The target was a SPOR domain-containing protein, or possibly one domain of it, and the binder was a 117-residue nanobody.

Target sequence: MTKYILVLYMCSMLSNNCPSSHYPGYQFETHTSCVEYGYRLAYGTFKNLEEMEEFEQEYIENSKIVVKFECKEINVPKPIVPPAKPKTNA

Starting nanobody: QVQLVESGGGLVQAGGSLRLSCAASGIDIIFYNMAWYRQDPGKQRALVARIHVAFGTSYDDSVKGRFTISRDNAKNTVHLQMNSLKPEDTAVYYCNAEQKGRGLNYWGQGTQVTVSS

Predicted complex (target, then binder):
């Protein structure tokens, strides 16, 4: 079954490098729902970057840090459902 | 105006459970790290559980395995499921919303949890 996972990237627009990525653990049924959530989550992550020791405000500004995201397609195996017992007719 | 309103506190016997709720208005909690703090008389507020925007959850060691923080961004609510309660869990519990990069920090009025032995 096709699902989508959201991956976040911390990128410098000064260097055009994204040296790290993070999978927050969300799965989505559709690409569109993943993208919609991705914009909101990336914004929230950016507003809280200073919780990470390496992201002080001066560094964020000088290195032109942005948070980007990607919605990756994955295939998830269907759950195994045991066969139902036959119904006994009276 | 930003408001965080806690509910679900009360009196419960040891071993019991409570579910605290925090309803937010004036902010969209998806943009905030959300947390529950507790306060004992005469002490500073202490972190109990935190749920980050993207980086999972963290818990004080004394509540790991018994308490679960969760968020419902669509309903703009945060919850603390408190299981296997002990008399030492008795305190006023506060909901907190934080954006560290903006210096934003909001608090609720608190809800009393009392666990009898």
């Amino acid at each position: 079954m096709t699902k989508y996972i959201l991956v976040l990237y911390m990128c410098s627009m000064l260097s055009n490098n994204c040296p790290s990525s993070h999978y927050p653990g969300y799965q989505f049924e559709t690409h569109t729902s993943c993208v919609e959530y991705g914009y909101r989550l990336a914004y929230g992550t950016f507003k809280n970057l200073e919780e990470m020791e390496e992201f002080e405000q001066e560094y964020i500004e000088n290195s032109k840090i942005v948070v980007k995201f990607e919605c990756k397609e994955i295939n998830v195996p269907k759950p195994i459902v045991p066969p139902a017992k036959p119904k006994t007719n009276a | 105006q930003v408001q965080l309103v806690e509910s679900g506190g009360g009196l419960v016997q040891a071993g019991g459970s409570l579910r605290l709720s925090c309803a937010a208005s004036g902010i969209d909690i998806i943009f905030y790290n959300m947390a529950w703090y507790r306060q004992d008389p005469g002490k500073q507020r202490a972190l109990v559980a935190r749920i980050h925007v993207a980086f999972g959850t963290s818990y004080d060691d004394s509540v790991k395995g018994r308490f679960t923080i969760s968020r419902d961004n669509a309903k703009n609510t945060v919850h603390l499921q408190m299981n296997s309660l002990k008399p030492e869990d008795t305190a006023v519990y506060y909901c907190n919303a934080e954006q560290k990069g903006r210096g934003l920090n909001y608090w609720g009025q608190g809800t009393q949890v009392t666990v009898s032995s």

Residues are numbered sequentially along each chain, not by an antibody scheme. The site on the target was mostly helical, comprising Y37, R40, L41, Y43, G44, T45, K47, N48, E50 and E51. Strand residues L8, M10, H22 and Y26 and loop residues P24 and M52 completed it.

Nothing was measured in the lab: every structure and every effect described here was computed. Each variant was made from the best design so far, called the reference, and compared with it.

The first variant combined N33Y in CDR1 with R102K in CDR3. Binder N33 had rested against target N48 and hydrogen-bonded to E51, while binder R102 lay against target K47, a like charge. The pair was expected to weaken the complex and was dropped. The variant could not be placed reliably on the target. Tyrosine may have been too large for the asparagine's spot, and lysine kept the positive charge, but the two effects could not be separated.

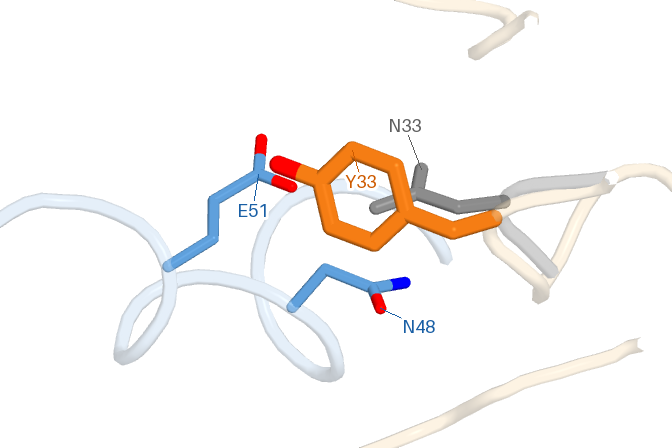
N33Y laid onto the earlier design's pose near target N48 and E51, with the old side chain in gray, the new one in orange and target residues in blue. Dashes in these pictures mark polar contacts in a single prediction; only those that persist from model to model count as bonds in the text.

F55M changed a CDR2 phenylalanine that had nestled among target M10, H22, T45 and M52. Versus the reference, this variant was probably the weaker binder, and it was set aside. Its pose was uncertain. Methionine is also hydrophobic, but its slender, flexible chain may have filled this patch less firmly.

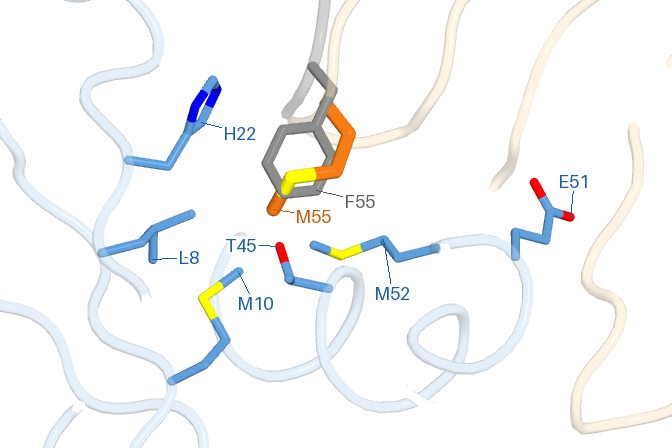
F55M with target L8, M10, H22, T45, E51 and M52.

Next came D28E in CDR1 together with R50K in CDR2. Binder D28 had formed a salt bridge with target R40, and binder R50 had made no lasting contact. The resulting complex was likely tighter, and this variant became the reference. E28 kept the salt bridge, and K50 just grazed target E51. Glutamate's extra reach may have suited R40, or lysine may have sat better near the acidic E51; neither mutation was tested alone.

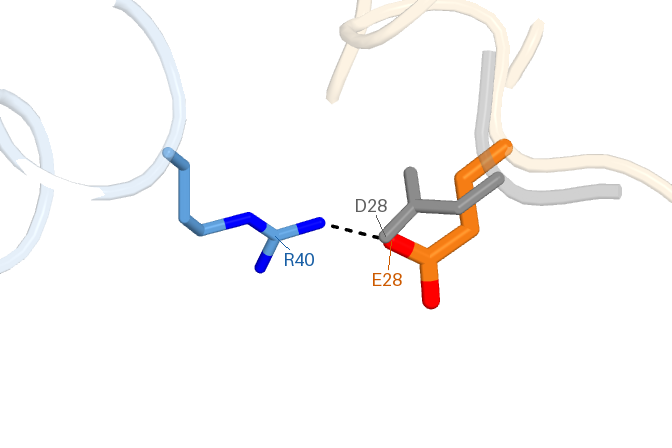
D28E with target R40.

R102N replaced the CDR3 arginine that had pressed against the similarly charged target K47. The mutation was expected to strengthen the complex greatly and was carried forward. N102 still lay against K47 and now hydrogen-bonded to it. The likely explanation was that a small, neutral, polar side chain removed the repulsion while giving the lysine a partner.

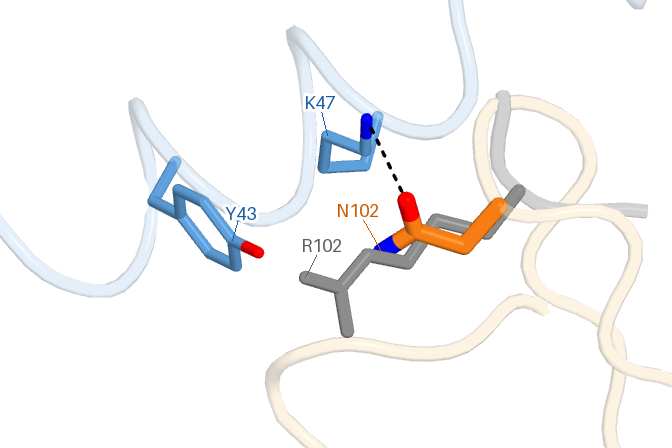
R102N with target Y43 and K47.

E98L altered a CDR3 glutamate that had sat close to another negative charge, target E51. Against the reference, the E98L variant was probably the stronger binder, so it took over that role. L98 leaned on E51 and made a backbone hydrogen bond to target N48. Removing the repulsion plausibly let the loop settle closer, with leucine covering the nonpolar stem of the target's glutamate.

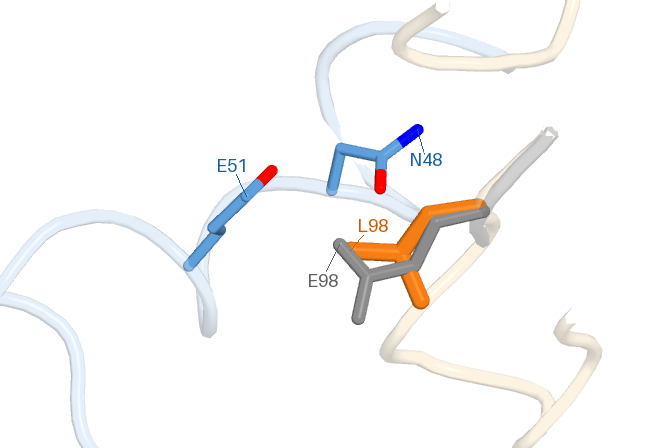
E98L with target N48 and E51.

N102Y exchanged the binder asparagine that had touched and hydrogen-bonded to target K47. The complex bearing it was likely far looser, and N102 stayed. No dependable binding geometry emerged. Tyrosine can also form hydrogen bonds, but its large ring probably could not fit where the short amide had.

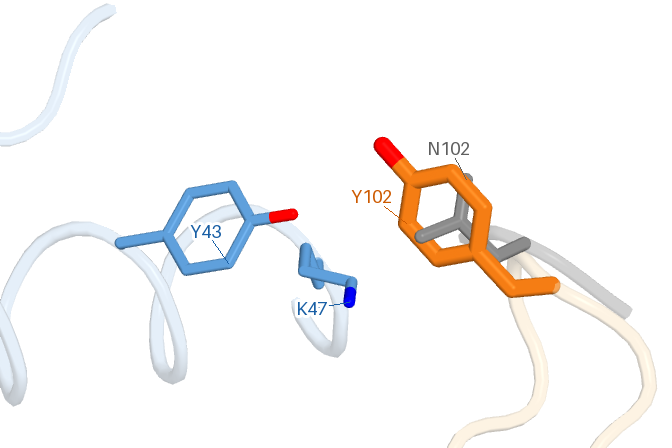
N102Y with target Y43 and K47.

I30Q changed a CDR1 isoleucine that had been seated against target Y37, R40 and L41. It was expected to weaken the complex greatly and was not kept. Q30 only brushed target Y26, Y37 and L41, and its neighbors shifted. Binder F31 gained contact with Y37 and L41 but lost Y43 and its backbone hydrogen bond to N48, while binder N33 switched its hydrogen bond from E51 to N48. A polar amide seemed a poor match for this largely nonpolar surface, leaving CDR1 to slide.

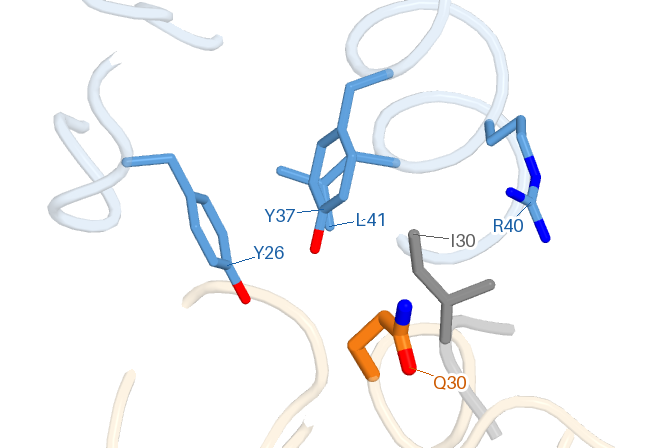
I30Q with target Y26, Y37, R40 and L41.

E28Q in CDR1 was paired with K100V in CDR3. Binder E28 had held the salt bridge to target R40. Binder K100 had lain along target E50 and E51, hydrogen-bonding to the backbone of E50 and, through its own backbone, to N48. This variant was probably a much weaker binder than the reference and was discarded. It had no trustworthy pose. Each mutation removed a charge that complemented the nearby target surface, so either or both could have been responsible.

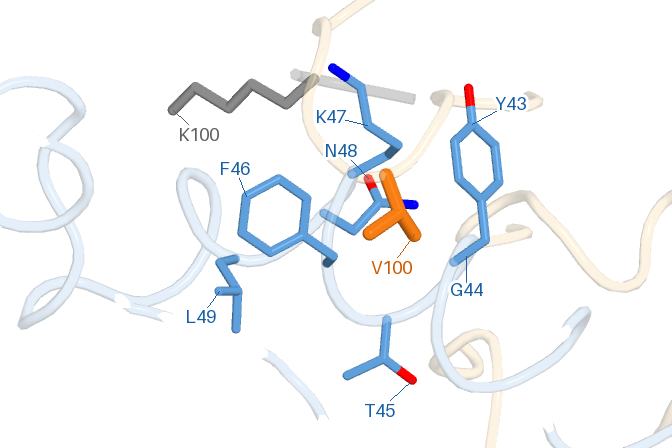
K100V laid onto the earlier design's pose, with target residues Y43 through L49.

F55Y added a hydroxyl to the CDR2 ring that had contacted target M10, H22, T45 and M52. The complex was likely no different in strength, and the reference stood. Y55 kept M10, H22 and T45 but no longer touched M52. The ring apparently did much the same job, with no evident benefit from the hydroxyl.

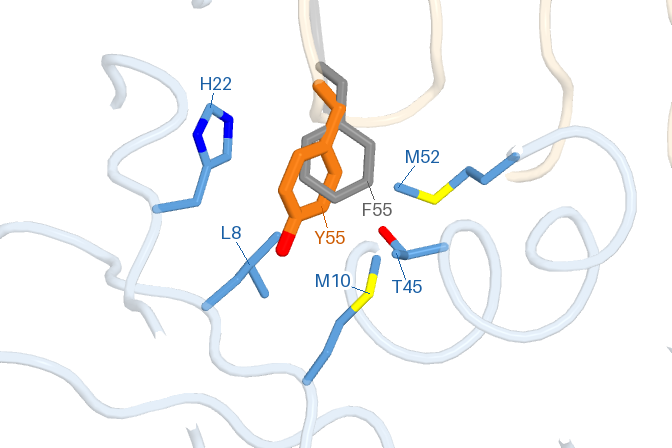
F55Y with target L8, M10, H22, T45 and M52.

F55Y was then combined with F31V in CDR1. Binder F55 had occupied the patch around target M10 and H22, while binder F31 had covered R40, Y43 and G44 and made a backbone hydrogen bond to N48. Together they were expected to leave binding about unchanged, and neither was adopted. Y55 behaved as before. V31 covered the same helix residues without the N48 bond, and binder K100 gained a backbone-to-backbone hydrogen bond with target K47. Since F55Y alone had also been neutral, position 31 seemed not to need a ring.

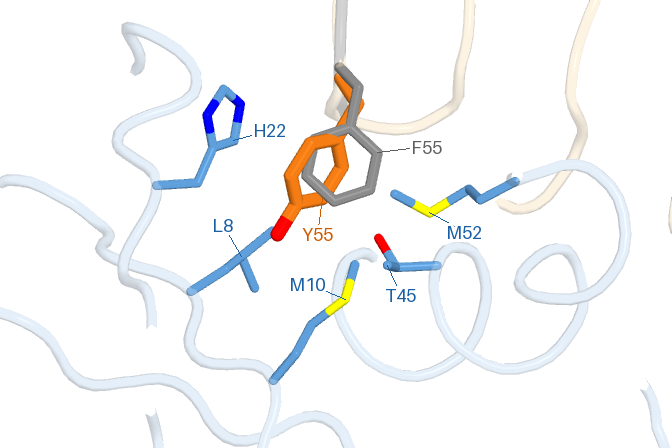
F55Y in the double mutant, with target L8, M10, H22, T45 and M52.

N102S shortened the CDR3 residue that had rested on target K47 and hydrogen-bonded to it. Versus the reference, this was probably an equally good binder, so N102 was retained. S102 kept the hydrogen bond while giving up the close packing. This suggested that a small, uncharged hydrogen-bonding group mattered more here than the amide itself.

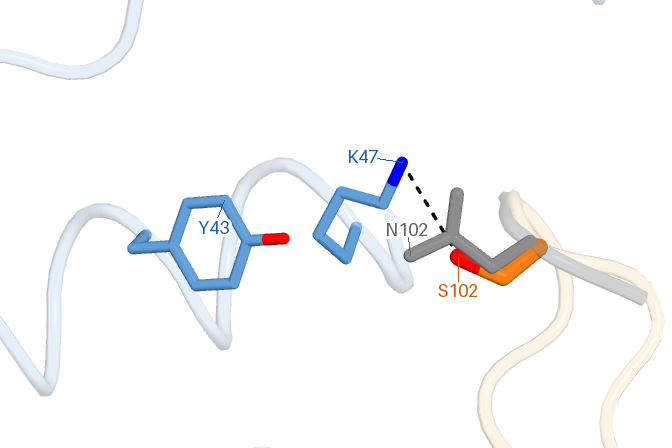
N102S with target Y43 and K47.

F55L put an aliphatic side chain in place of the binder ring that had met target M10, H22, T45 and M52. The complex was likely about as tight as before, and the reference was unchanged. L55 reached all of these except T45. Elsewhere, binder framework residue N73 gained a hydrogen bond to target Y26, and binder F31 lost its backbone bond to N48. Aromaticity therefore appeared dispensable. The contacts did not explain why methionine had fared worse, though it had been tested on an earlier reference.

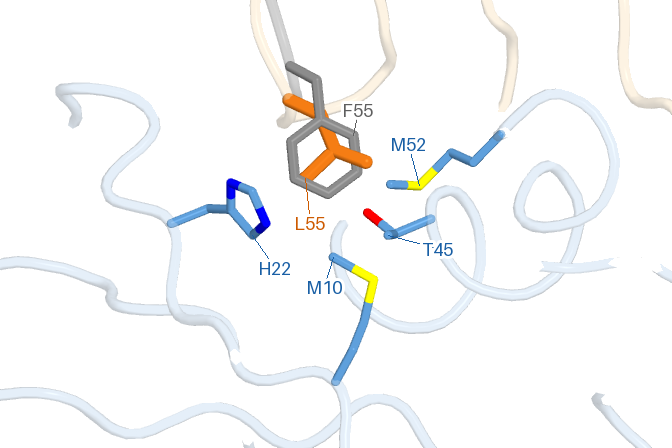
F55L with target M10, H22, T45 and M52.

Q99S and G101W were introduced together in CDR3. Binder Q99 had leaned against target K47, and binder G101 had formed a backbone-to-backbone hydrogen bond with the same residue. The pair was expected to weaken the complex severely and was dropped. The nanobody could not be positioned with confidence. Tryptophan may have crowded a close backbone approach that glycine allowed, although shortening Q99 could also have contributed.

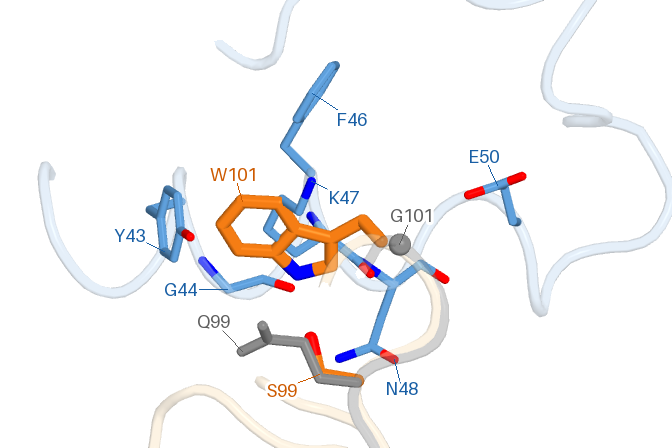
G101W and Q99S laid onto the earlier design's pose, with target Y43, G44, F46, K47, N48 and E50.

A54P changed a CDR2 alanine that had touched target P24 and L41 and made a backbone hydrogen bond to H22. This variant was probably a far weaker binder than the reference and went no further. P54 sat against target L8, L41 and T45, without the H22 bond. Binder V53 lost L41, and binder F55 lost M10 and T45. Proline has no backbone NH and restricts loop shape, which likely broke the bond and displaced both neighbors.

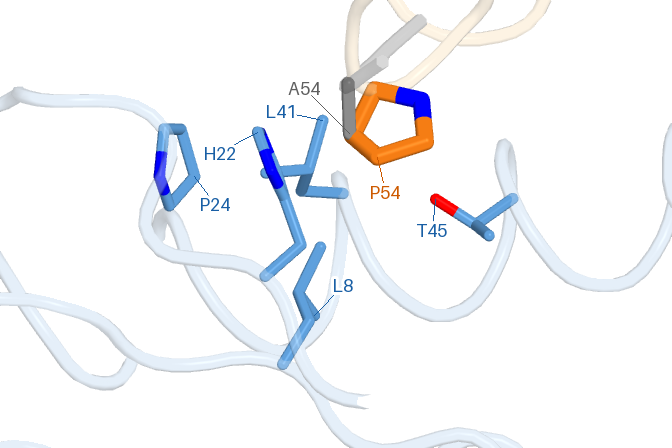
A54P with target L8, H22, P24, L41 and T45.

I30V in CDR1 came with N102V in CDR3. Binder I30 had sat against target Y37, R40 and L41, and binder N102 had touched and hydrogen-bonded to K47. The complex carrying both was likely much looser, and the reference was kept. No reliable pose was found. Valine offered less nonpolar surface at position 30 and no side-chain hydrogen bond at 102, but the share of each was unknown.

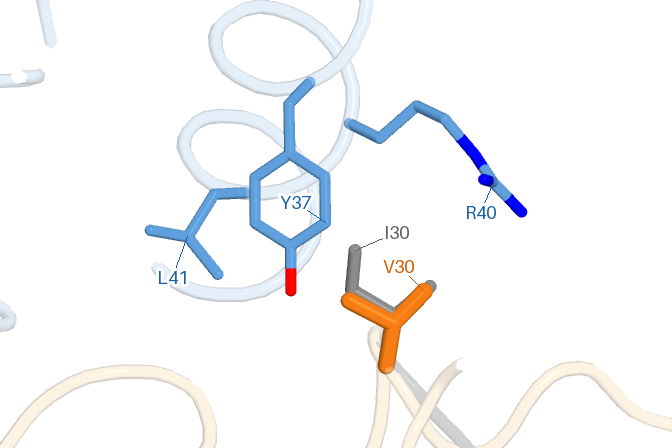
I30V laid onto the earlier design's pose, with target Y37, R40 and L41.

E28G removed the CDR1 side chain that had formed the salt bridge with target R40. It was expected to weaken the complex, so E28 stayed. G28 made no persistent contact, and binder I30 lost touch with target L41. The salt bridge probably helped hold this end of CDR1 against the helix, and glycine's flexibility may have added to the loss.

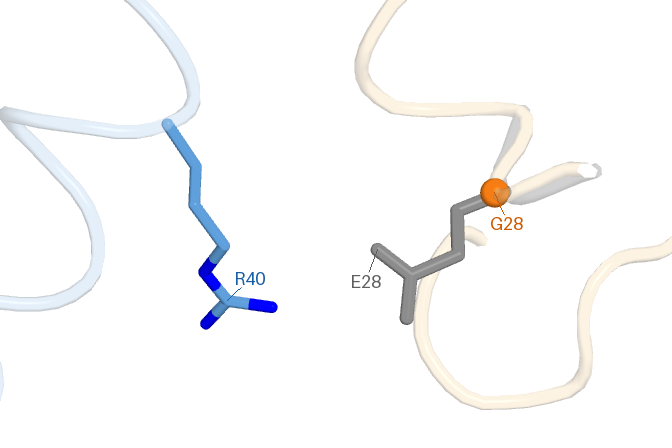
E28G with target R40.

F31M replaced the CDR1 phenylalanine that had covered target R40, Y43 and G44 and bonded through its backbone to N48. Versus the reference, it was probably an equally good binder and was not adopted. M31 covered the same residues without the N48 bond. Binder K100 gained a backbone-to-backbone hydrogen bond with target K47, while binder F55 lost M10. As with valine, a different hydrophobic side chain appeared sufficient.

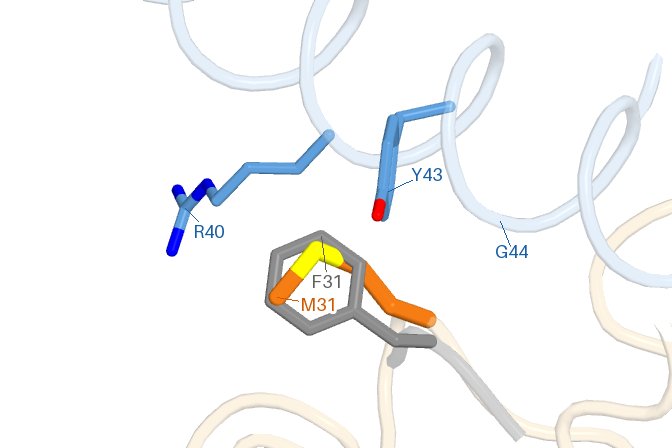
F31M with target R40, Y43 and G44.

The best design overall carried D28E, R50K, E98L and R102N. It was predicted to bind far better than the starting nanobody, and its interface was modelled with confidence, including a salt bridge between binder K50 and target E51.

Final nanobody: QVQLVESGGGLVQAGGSLRLSCAASGIEIIFYNMAWYRQDPGKQRALVAKIHVAFGTSYDDSVKGRFTISRDNAKNTVHLQMNSLKPEDTAVYYCNALQKGNGLNYWGQGTQVTVSS

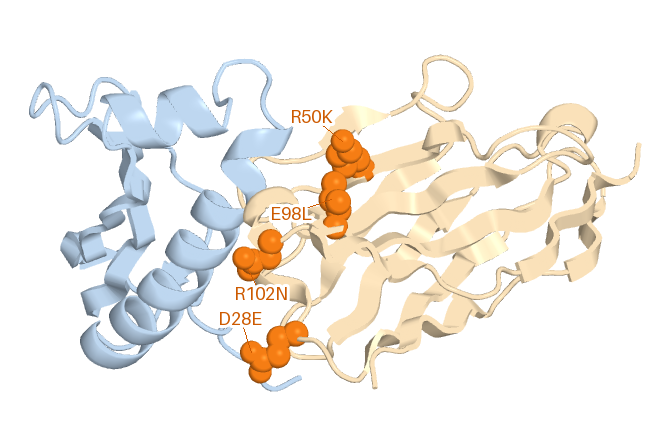
The whole final complex, with the target in pale blue, the binder in pale orange and the side chains that differ from the start as orange spheres.

Overall, the predictions favored a binder that matched the charges along the target's helical surface. They favored an acid at binder position 28 for target R40, a small neutral hydrogen-bonding residue such as asparagine or serine at 102 for K47, and leucine over glutamate at 98 beside E51. The best design also met the acidic E50 and E51 region with K50, K100 and N33, though none of these was tested alone.

For nonpolar contact, the predictions favored isoleucine at binder position 30, against target Y37, R40 and L41. Position 31 accepted phenylalanine, methionine or valine, and position 55 accepted phenylalanine, tyrosine or leucine near target M10 and H22. Small residues at A54 and G101 appeared to preserve backbone hydrogen bonds to target H22 and K47, although G101 was changed only alongside Q99. The predictions disfavored like charges facing K47 or E51, a bulky ring at 102, glutamine at 30, glycine at 28, proline at 54 and, at least in the starting design, methionine at 55.